# Side-chain swaps in a minibinder against a bacterial carbonic anhydrase

A glycine in a surface loop was the most distinctive residue of this site on the target, a bacterial carbonic anhydrase. With no side chain to cover it, its backbone lay open to the binder, a 68-residue miniprotein. Nothing here was measured: all structures and binding effects were computational predictions.

Target sequence: MPLKELLENNQRWAQEAKEQDPAFFTRLSSIQKPEYLWIGCSDSRVPANQIVDLAPGELFVHRNIANQVVHTDFNCLAVVQYAIEVLRVQHIIVCGHYGCGGIKASMGHDEYGVVDNWLRHIKDISFAHRQELEAIPESQRVDRLCELNVIAQVQNLYRTKAVQYAWDRGQVLGIHGWIYRIDDGLIKDLNVTATCREDVEDIYQLYPTERGNRPHANH

Starting binder: MTPEELEEQMKEALKDPDKSYPIVASRYQRYMYANLTNYSREELDEFAKIFRKYYLLIREEYFRRRRR

The two are predicted to dock like this:
Amino acid sequence: MPLKELLENNQRWAQEAKEQDPAFFTRLSSIQKPEYLWIGCSDSRVPANQIVDLAPGELFVHRNIANQVVHTDFNCLAVVQYAIEVLRVQHIIVCGHYGCGGIKASMGHDEYGVVDNWLRHIKDISFAHRQELEAIPESQRVDRLCELNVIAQVQNLYRTKAVQYAWDRGQVLGIHGWIYRIDDGLIKDLNVTATCREDVEDIYQLYPTERGNRPHANH
Amino acid sequence: MTPEELEEQMKEALKDPDKSYPIVASRYQRYMYANLTNYSREELDEFAKIFRKYYLLIREEYFRRRRR
């Protein structure tokens, strides 16, 4: 499809939205309080808002290869911090999908450059769960690793300072792990939701410090 | 629950930090999460301010007692 047609499609979409609801864009420009952050895969078949039937403005979205929350990934961590501290979301959803290309790539031996470093985190998850993965049929291993990856990224997420400090401030915040099946369009809840500090393993607990270079959080 | 009711519960928790500190955050979060749709964002913010004020005091006192 030529780029000109995409611009024409945009004009039609905007006009149809105004006809259906004349205040749609005016309201959207003044609303900055989504209840959700979605962390999903960059896969073009996994459009967050459509899958959960949410309008623009209702879902804050971050996407990367294989829906990862890496401890040192400033890009993802900045999105998480902003969603929690500025937008005050009540839910963060890590949503993976079955048949993920990044997961498949991590199980092979092809080299991709910088992507290899990104996929290393998935290989570490696979290695940690190798007994379980070896115990199931090979044809099921990709999809099981997709699930294990979501579970691991939910854990990485609630181990962050941003999440733990949100709970300390009394902010209601749930961290959820979901997985999407492209061939039927349905989401499965992996039942790994975390809602409080008790859900965080002791070695990852972070305590605020009182230092002269930080404002008191209790204003 | 009302903000006043939360404040009274938190004041009571502050009287015995050794008992309350291990559970007060999780108890608060579980209640608020289960009742999320019953409150506006403004009401949730009010609850959060009260919780934070007393939770920080409870935590401070809990660790102070353990430094003897």
């Amino acid at each position: 499809m030529p780029l000109k047609e995409l611009l024409e499609n945009n004009q039609r979409w905007a006009q149809e939205a105004k006809e259906q609801d004349p205040a749609f864009f005016t309201r959207l420009s003044s609303i900055q309080k989504p209840e959700y952050l979605w962390i999903g895969c960059s896969d073009s078949r996994v459009p967050a808002n459509q899958i959960v039937d949410l309008a623009p403005g209702e879902l804050f979205v971050h996407r990367n290869i294989a829906n990862q929350v890496v401890h040192t990934d400033f890009n993802c961590l900045a999105v998480v911090q902003y969603a929690i501290e500025v937008l005050r979301v009540q839910h963060i959803i890590v949503c993976g999908h079955y048949g993920c290309g990044g997961i498949k790539a991590s199980m092979g031996h092809d080299e991709y450059g910088v992507v290899d470093n990104w996929l290393r985190h998935i290989k570490d998850i696979s290695f940690a769960h190798r007994q379980e993965l070896e115990a199931i049929p090979e044809s099921q291993r990709v999809d099981r690793l997709c699930e294990l990856n979501v579970i691991a990224q939910v854990q990485n997420l609630y181990r962050t300072k941003a999440v733990q400090y949100a709970w300390d401030r009394g902010q209601v915040l749930g961290i959820h792990g979901w997985i999407y099946r492209i061939d039927d369009g349905l989401i499965k809840d992996l039942n790994v939701t975390a809602t409080c500090r008790e859900d965080v393993e002791d070695i990852y607990q972070l305590y605020p410090t009182e230092r002269g270079n930080r404002p008191h959080a209790n204003h | 629950m009302t903000p006043e009711e939360l404040e009274e519960q938190m004041k009571e928790a502050l009287k015995d930090p050794d008992k309350s500190y291990p559970i007060v955050a999780s108890r608060y979060q579980r209640y608020m999460y289960a009742n999320l749709t019953n409150y506006s964002r403004e009401e949730l913010d009010e609850f959060a301010k009260i919780f934070r004020k007393y939770y920080l005091l409870i935590r401070e006192e809990y660790f102070r007692r353990r430094r003897r």

The glycine was target G170, and binder Y28, A48 and F51 gathered around it. The binder met the target through helices 3 and 4. Each trial was made from the best design so far and compared with it.

## Trial 1: R52->H

Binder R52, in helix 4, rested against target R169. Relative to the starting design, R52->H greatly weakened the predicted association with the target. The variant could not be placed on the target with confidence, so its contacts were unknown. A short, rigid histidine may have fitted this sequence less well than a flexible arginine, but no reliable structure supported that inference. The swap was not kept.

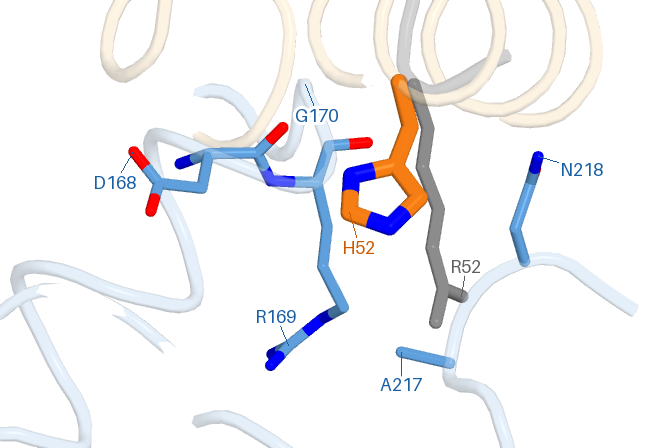
R52->H laid onto the earlier design's pose, with the old side chain gray, the new one orange, and target residues including D168, R169 and G170 blue. The close-ups each come from a single predicted structure, whose polar contacts are dashed; the text goes by what most predictions agree on, which may be fewer bonds.

## Trial 2: R41->K

Binder R41, in helix 4, hydrogen-bonded to the backbone of target K33, P34, L87 and R88 and leaned on K33. R41->K was flagged as a possible no-op for predicted affinity. The lysine held no lasting contact with the target. Its amine cannot span backbone carbonyls as arginine's broad guanidinium group can, yet that network apparently contributed little. R41 stayed.

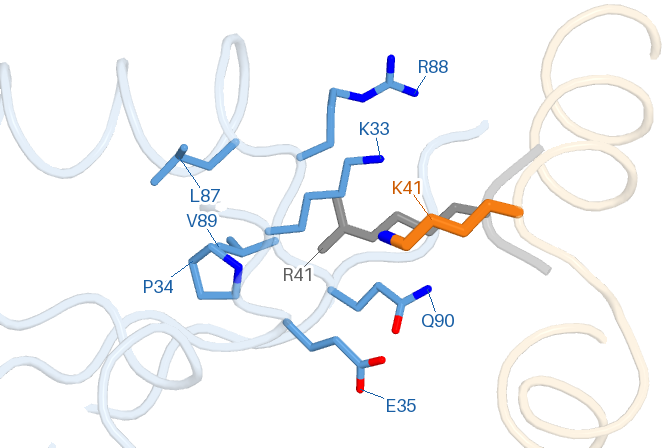
R41->K beside target K33, P34, L87 and R88.

## Trial 3: R30->M/L56->N

Binder R30, in helix 3, only grazed target E198, and binder L56, in helix 4, had no regular partner on the target. With R30->M/L56->N, the binder was predicted to bind about as tightly as before. Neither new residue settled against the target, which suggested that both positions were peripheral in this design. Neither swap was carried forward.

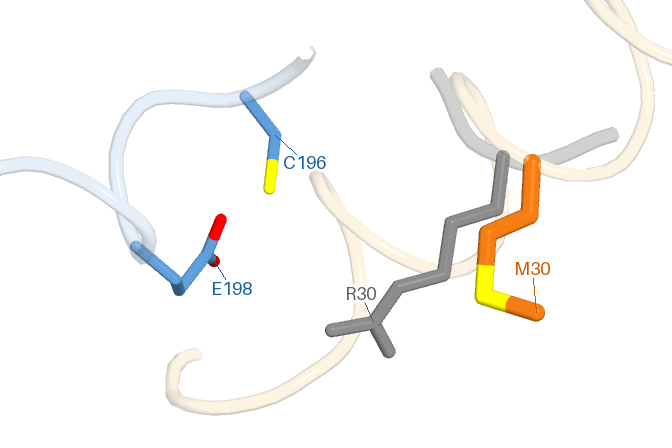
R30->M with target C196 and E198.

## Trial 4: Q29->M

Binder Q29, in helix 3, lay against target W167, T195 and C196 and hydrogen-bonded to the backbone of Q171. What Q29->M did to this binder was leave its computed affinity essentially unchanged. Methionine touched target W167, G170, Q171 and C196 without the hydrogen bond. It is close to glutamine in length, so nonpolar packing may have made up for the lost polar contact. Q29 stayed.

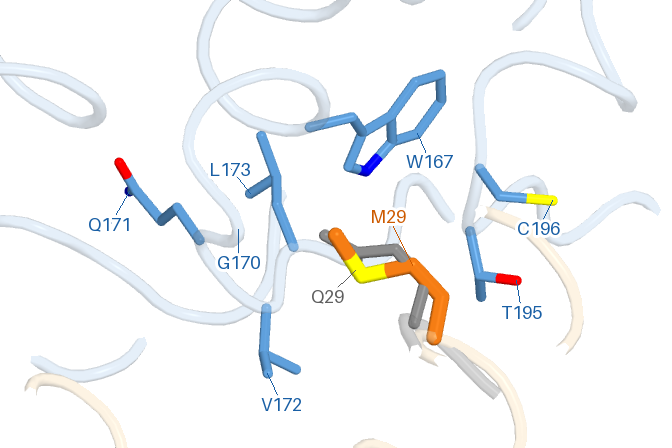
Q29->M among target W167, G170, Q171 and C196.

## Trial 5: M32->Y

Binder M32, in helix 3, made a hydrophobic contact with target V172. The M32->Y mutant was classified by the prediction as strongly affinity-reducing. No dependable bound arrangement emerged. Methionine can bend to follow a surface, whereas tyrosine's broad, rigid ring may have found no room beside the target loop. The swap was dropped.

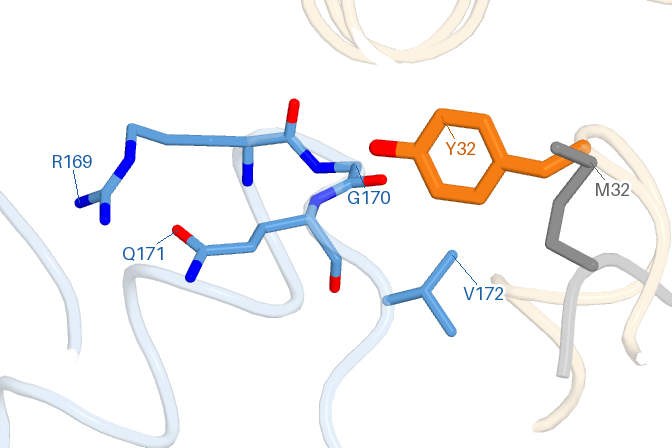
M32->Y laid onto the earlier design's pose, with target R169, G170, Q171 and V172.

## Trial 6: R59->K

Binder R59, in helix 4, formed a salt bridge with target D168 while sitting near the like charge of target R197. Modelled binding of the R59->K variant came out level with the best design so far.

The lysine merely brushed target P208. Elsewhere, binder S26 and Q29 gained hydrogen bonds to the backbone of target E198 and W167, respectively, binder R30 reached target C196, and binder Y33 lost its hydrogen bond to target H91. Losing an attraction and a repulsion together may have left little net change. The starting design remained in place.

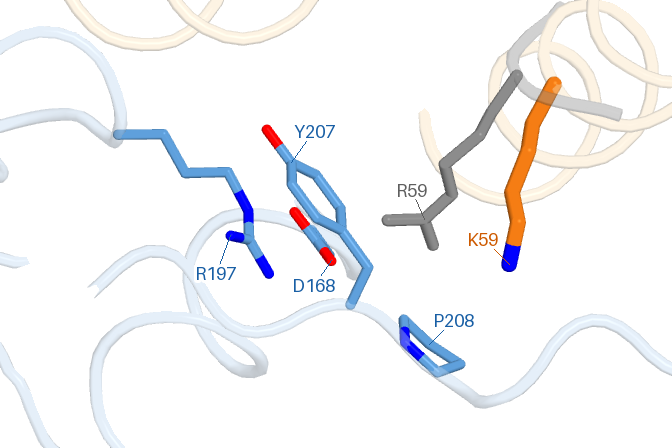
R59->K with target D168, R197, Y207 and P208.

## Trial 7: S26->K/R52->H

Binder S26, in helix 3, touched target C196 and E198 and hydrogen-bonded to the latter, while binder R52 rested on target R169. Relative to the best design so far, S26->K/R52->H strengthened the predicted association.

K26 kept the serine's neighbours, with a backbone hydrogen bond to target E198, and H52 lay against target D168 as well as R169. A lysine near a glutamate and the removal of an arginine from beside another both make electrostatic sense. However, R52->H alone had fared far worse, and S26->K was never tried alone. The effect of histidine seemed to depend on position 26, in a way the contacts did not explain. Both swaps were carried forward.

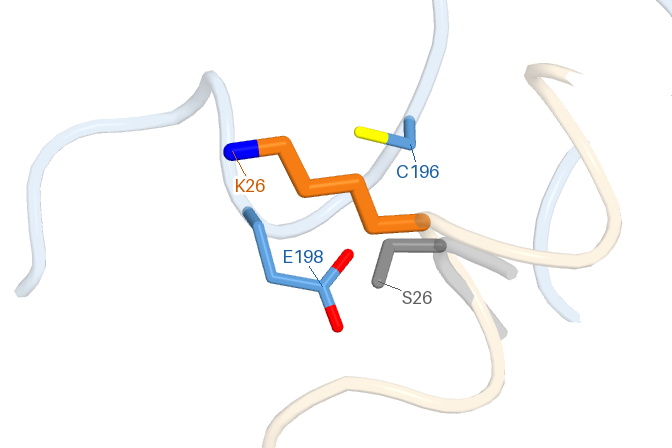
S26->K beside target C196 and E198.

## Trial 8: L36->M

Binder L36, in helix 3, sat against target Q90 and V172. The flag on L36->M was a possible lack of effect on computed affinity. Methionine kept both partners and added target H91, and binder R41 gained a hydrogen bond to the backbone of target K33. Contacts were lost between binder K26 and target C196, binder Q29 and target Q171, and binder R59 and target Y207. These losses may have offset the longer reach. The swap was not adopted.

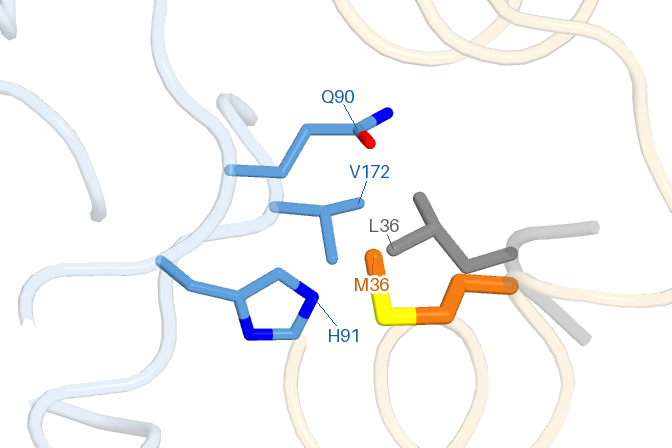
L36->M with target Q90, H91 and V172.

## Trial 9: K26->G

Binder K26 lay against target C196 and E198, with a backbone hydrogen bond to E198. With K26->G, the modelled binder appeared to hold the target about as tightly.

Glycine only skimmed those residues. Binder R30 gained a salt bridge with target E198, binder Q29 moved its hydrogen bond from the backbone of target Q171 to that of R197, binder R59 shifted from target Y207 to P208, and binder M32 left target V172. The interface seemed able to readjust, so the lysine side chain was probably not essential to the gain in trial 7. K26 stayed.

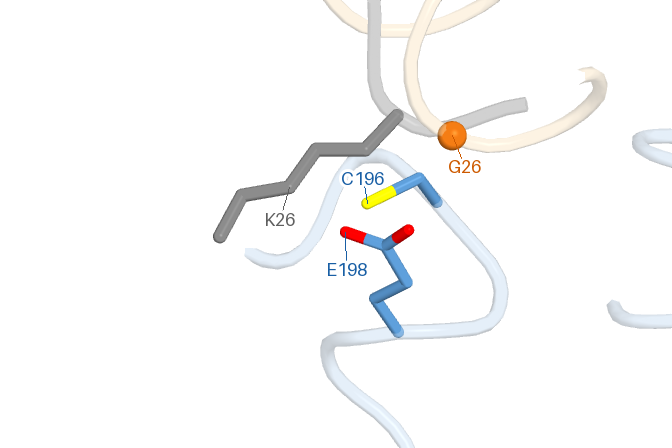
K26->G with target C196 and E198.

## Trial 10: Y28->R

Binder Y28, in helix 3, covered target G170 and hydrogen-bonded to its backbone. The effect of Y28->R on this binder was a steep fall in predicted affinity. The variant's position on the target was too uncertain to yield contacts. Tyrosine offers a flat ring and a hydroxyl, both suited to exposed backbone. Arginine probably lost that fit, and it may also have brought positive charge too near target R169 and R197. Y28 stayed.

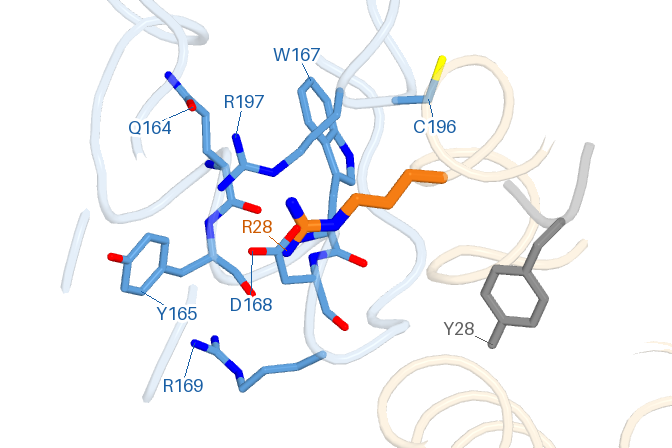
Y28->R laid onto the earlier design's pose, with target W167, D168, R169 and R197.

## Trial 11: Q29->H

In the best design so far, binder Q29 hydrogen-bonded to the backbone of target Q171 and touched T195 and C196. The Q29->H mutant was classified as affinity-neutral in the prediction. Histidine bonded to the backbone of target W167 and nestled against W167, G170 and C196. Binder R41 gained packing and a backbone hydrogen bond at target K33, while binder F63 lost target Y207. As with methionine, one set of local contacts seemed to substitute for another. The swap was not kept.

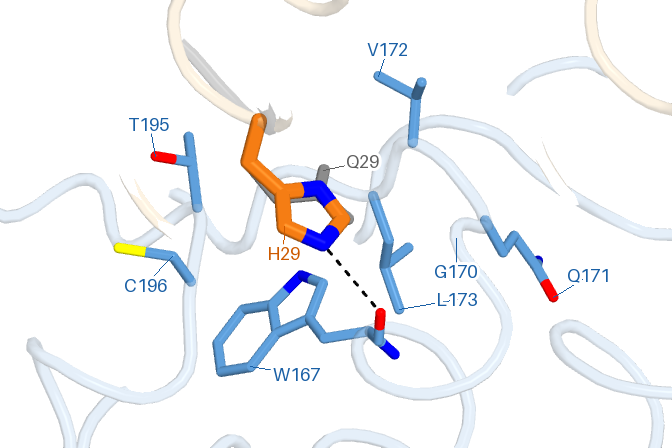
Q29->H among target W167, G170, Q171 and C196.

## Trial 12: R59->E

Binder R59 paired with target D168, lay near R197 and, in this design, also leaned on Y207. For the R59->E variant, predicted binding was on a par with the best design so far. The glutamate formed a salt bridge with target R211, and binder F63 lost its contact with target Y207. This part of the target offered charges of both signs, which may explain why a reversal was tolerated. R59 stayed.

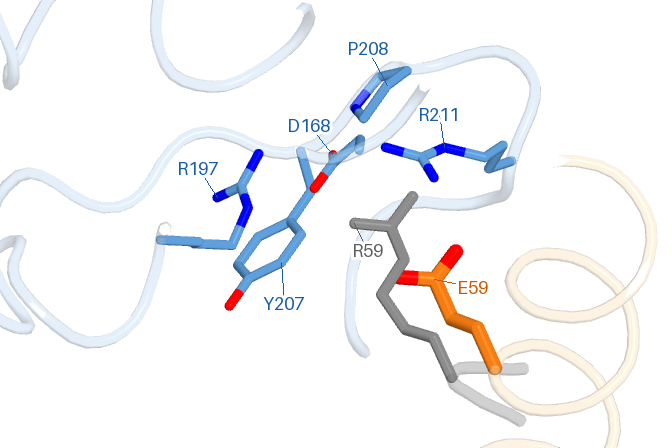
R59->E with target D168, R197, Y207 and R211.

## Trial 13: R59->K

R59->K was repeated in the binder carrying K26 and H52, where the arginine neighboured target D168, R197 and Y207. Relative to the best design so far, the swap did not appreciably alter the computed association. Lysine again just grazed target P208. Binder R41 added packing and a backbone hydrogen bond at target K33, and binder F63 parted from target Y207. The salt bridge to target D168 again looked dispensable. The swap was not retained.

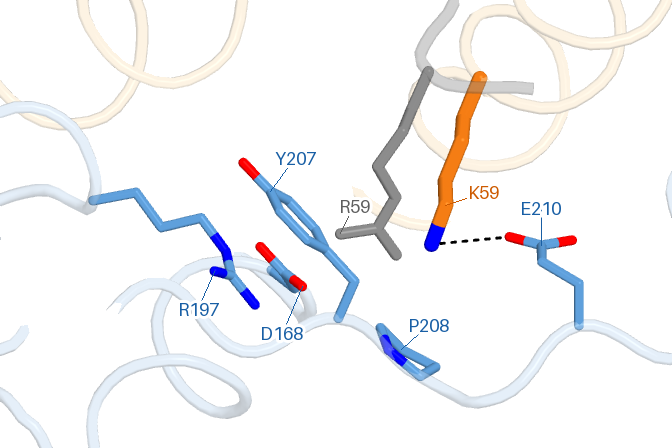
R59->K with target D168, R197, Y207, P208 and E210.

## Trial 14: A25->G

Binder A25, in helix 3, made only glancing contact with target C196 and E198. A25->G was flagged as a gain in predicted affinity. Glycine touched the same residues just as lightly, so the contacts did not explain the result. Glycine usually costs a helix some stability, but removing the methyl group might have eased a close approach to the target. G25 was carried forward.

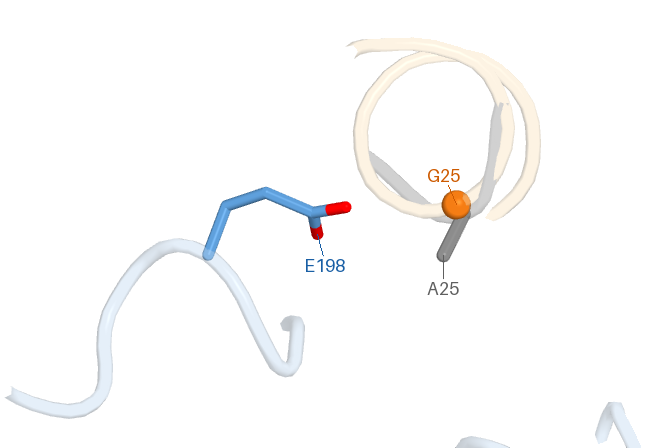
A25->G beside target E198.

## Trial 15: L36->M

L36->M was repeated in the binder carrying G25, where the leucine still rested on target Q90 and V172. With this swap, the binder was predicted to bind more tightly. Methionine again extended the contact to target H91, while binder Y33 lost its hydrogen bond to target H176.

The methionine's partners matched those in trial 8, but the losses seen elsewhere in that trial did not recur. The backgrounds differed only at binder position 25, so glycine may have let helix 3 accommodate the longer side chain. M36 was carried forward.

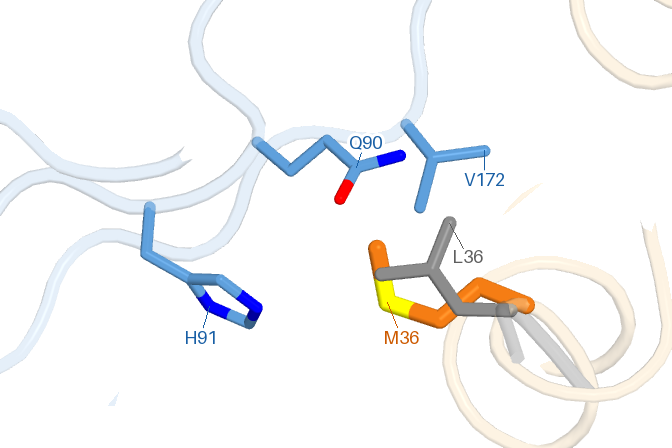
L36->M beside target Q90, H91 and V172.

## Trial 16: Y55->H

Binder Y55, in helix 4, lay against target D168. Modelled binding of the Y55->H variant showed a loss relative to the best design so far. Histidine still touched target D168, but binder R59 lost its contact with target Y207. The smaller, more polar ring probably covered this surface less well. Y55 stayed.

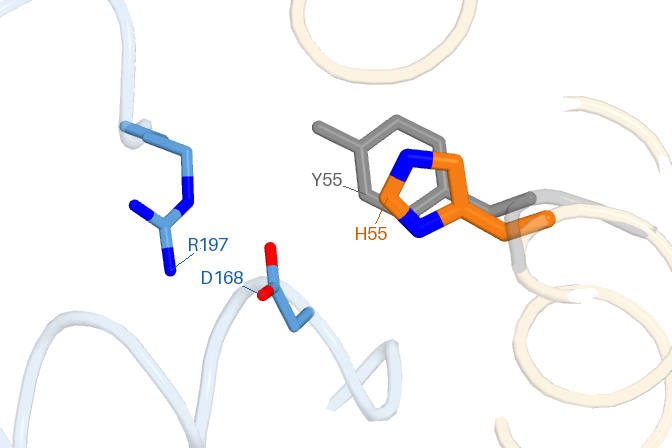
Y55->H with target D168 and R197.

## The resulting design

The best design overall came from trial 15 and carried A25->G/S26->K/L36->M/R52->H. Its predicted binding ranked far above that of the start, and its interface was modelled with confidence.

Final binder: MTPEELEEQMKEALKDPDKSYPIVGKRYQRYMYANMTNYSREELDEFAKIFHKYYLLIREEYFRRRRR

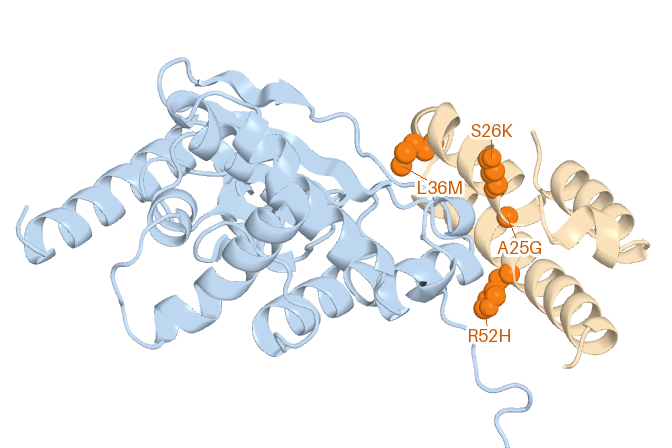
The whole final complex, with the target pale blue, the binder pale orange and the side chains that differ from the start as orange spheres.

## What this target wants from a binder

The predictions favored a close fit around the target segment from W167 to V172. Binder Y28, A48 and F51 enclosed target G170, binder M32, Y33 and M36 covered target V172, and binder Y55 lay on target D168. The swaps supported tyrosine at binder positions 28 and 55 and a flexible hydrophobic side chain at 32. Binder Y33, A48 and F51, like the salt bridge from binder D45 to target R88, were supported by their modelled contacts alone.

Other preferences depended on context. Glycine was favored at binder position 25, methionine at 36 only once that glycine was present, and histidine at 52 only when accompanied by a swap at 26. Binder positions 29, 41 and 59 tolerated every replacement tried, despite their hydrogen bonds or salt bridges.

The predictions argued against arginine at binder position 28, a bulky ring at 32, histidine at 55, and histidine at 52 on its own. All of these lay against the short target segment around G170, where side-chain shape appeared to matter most.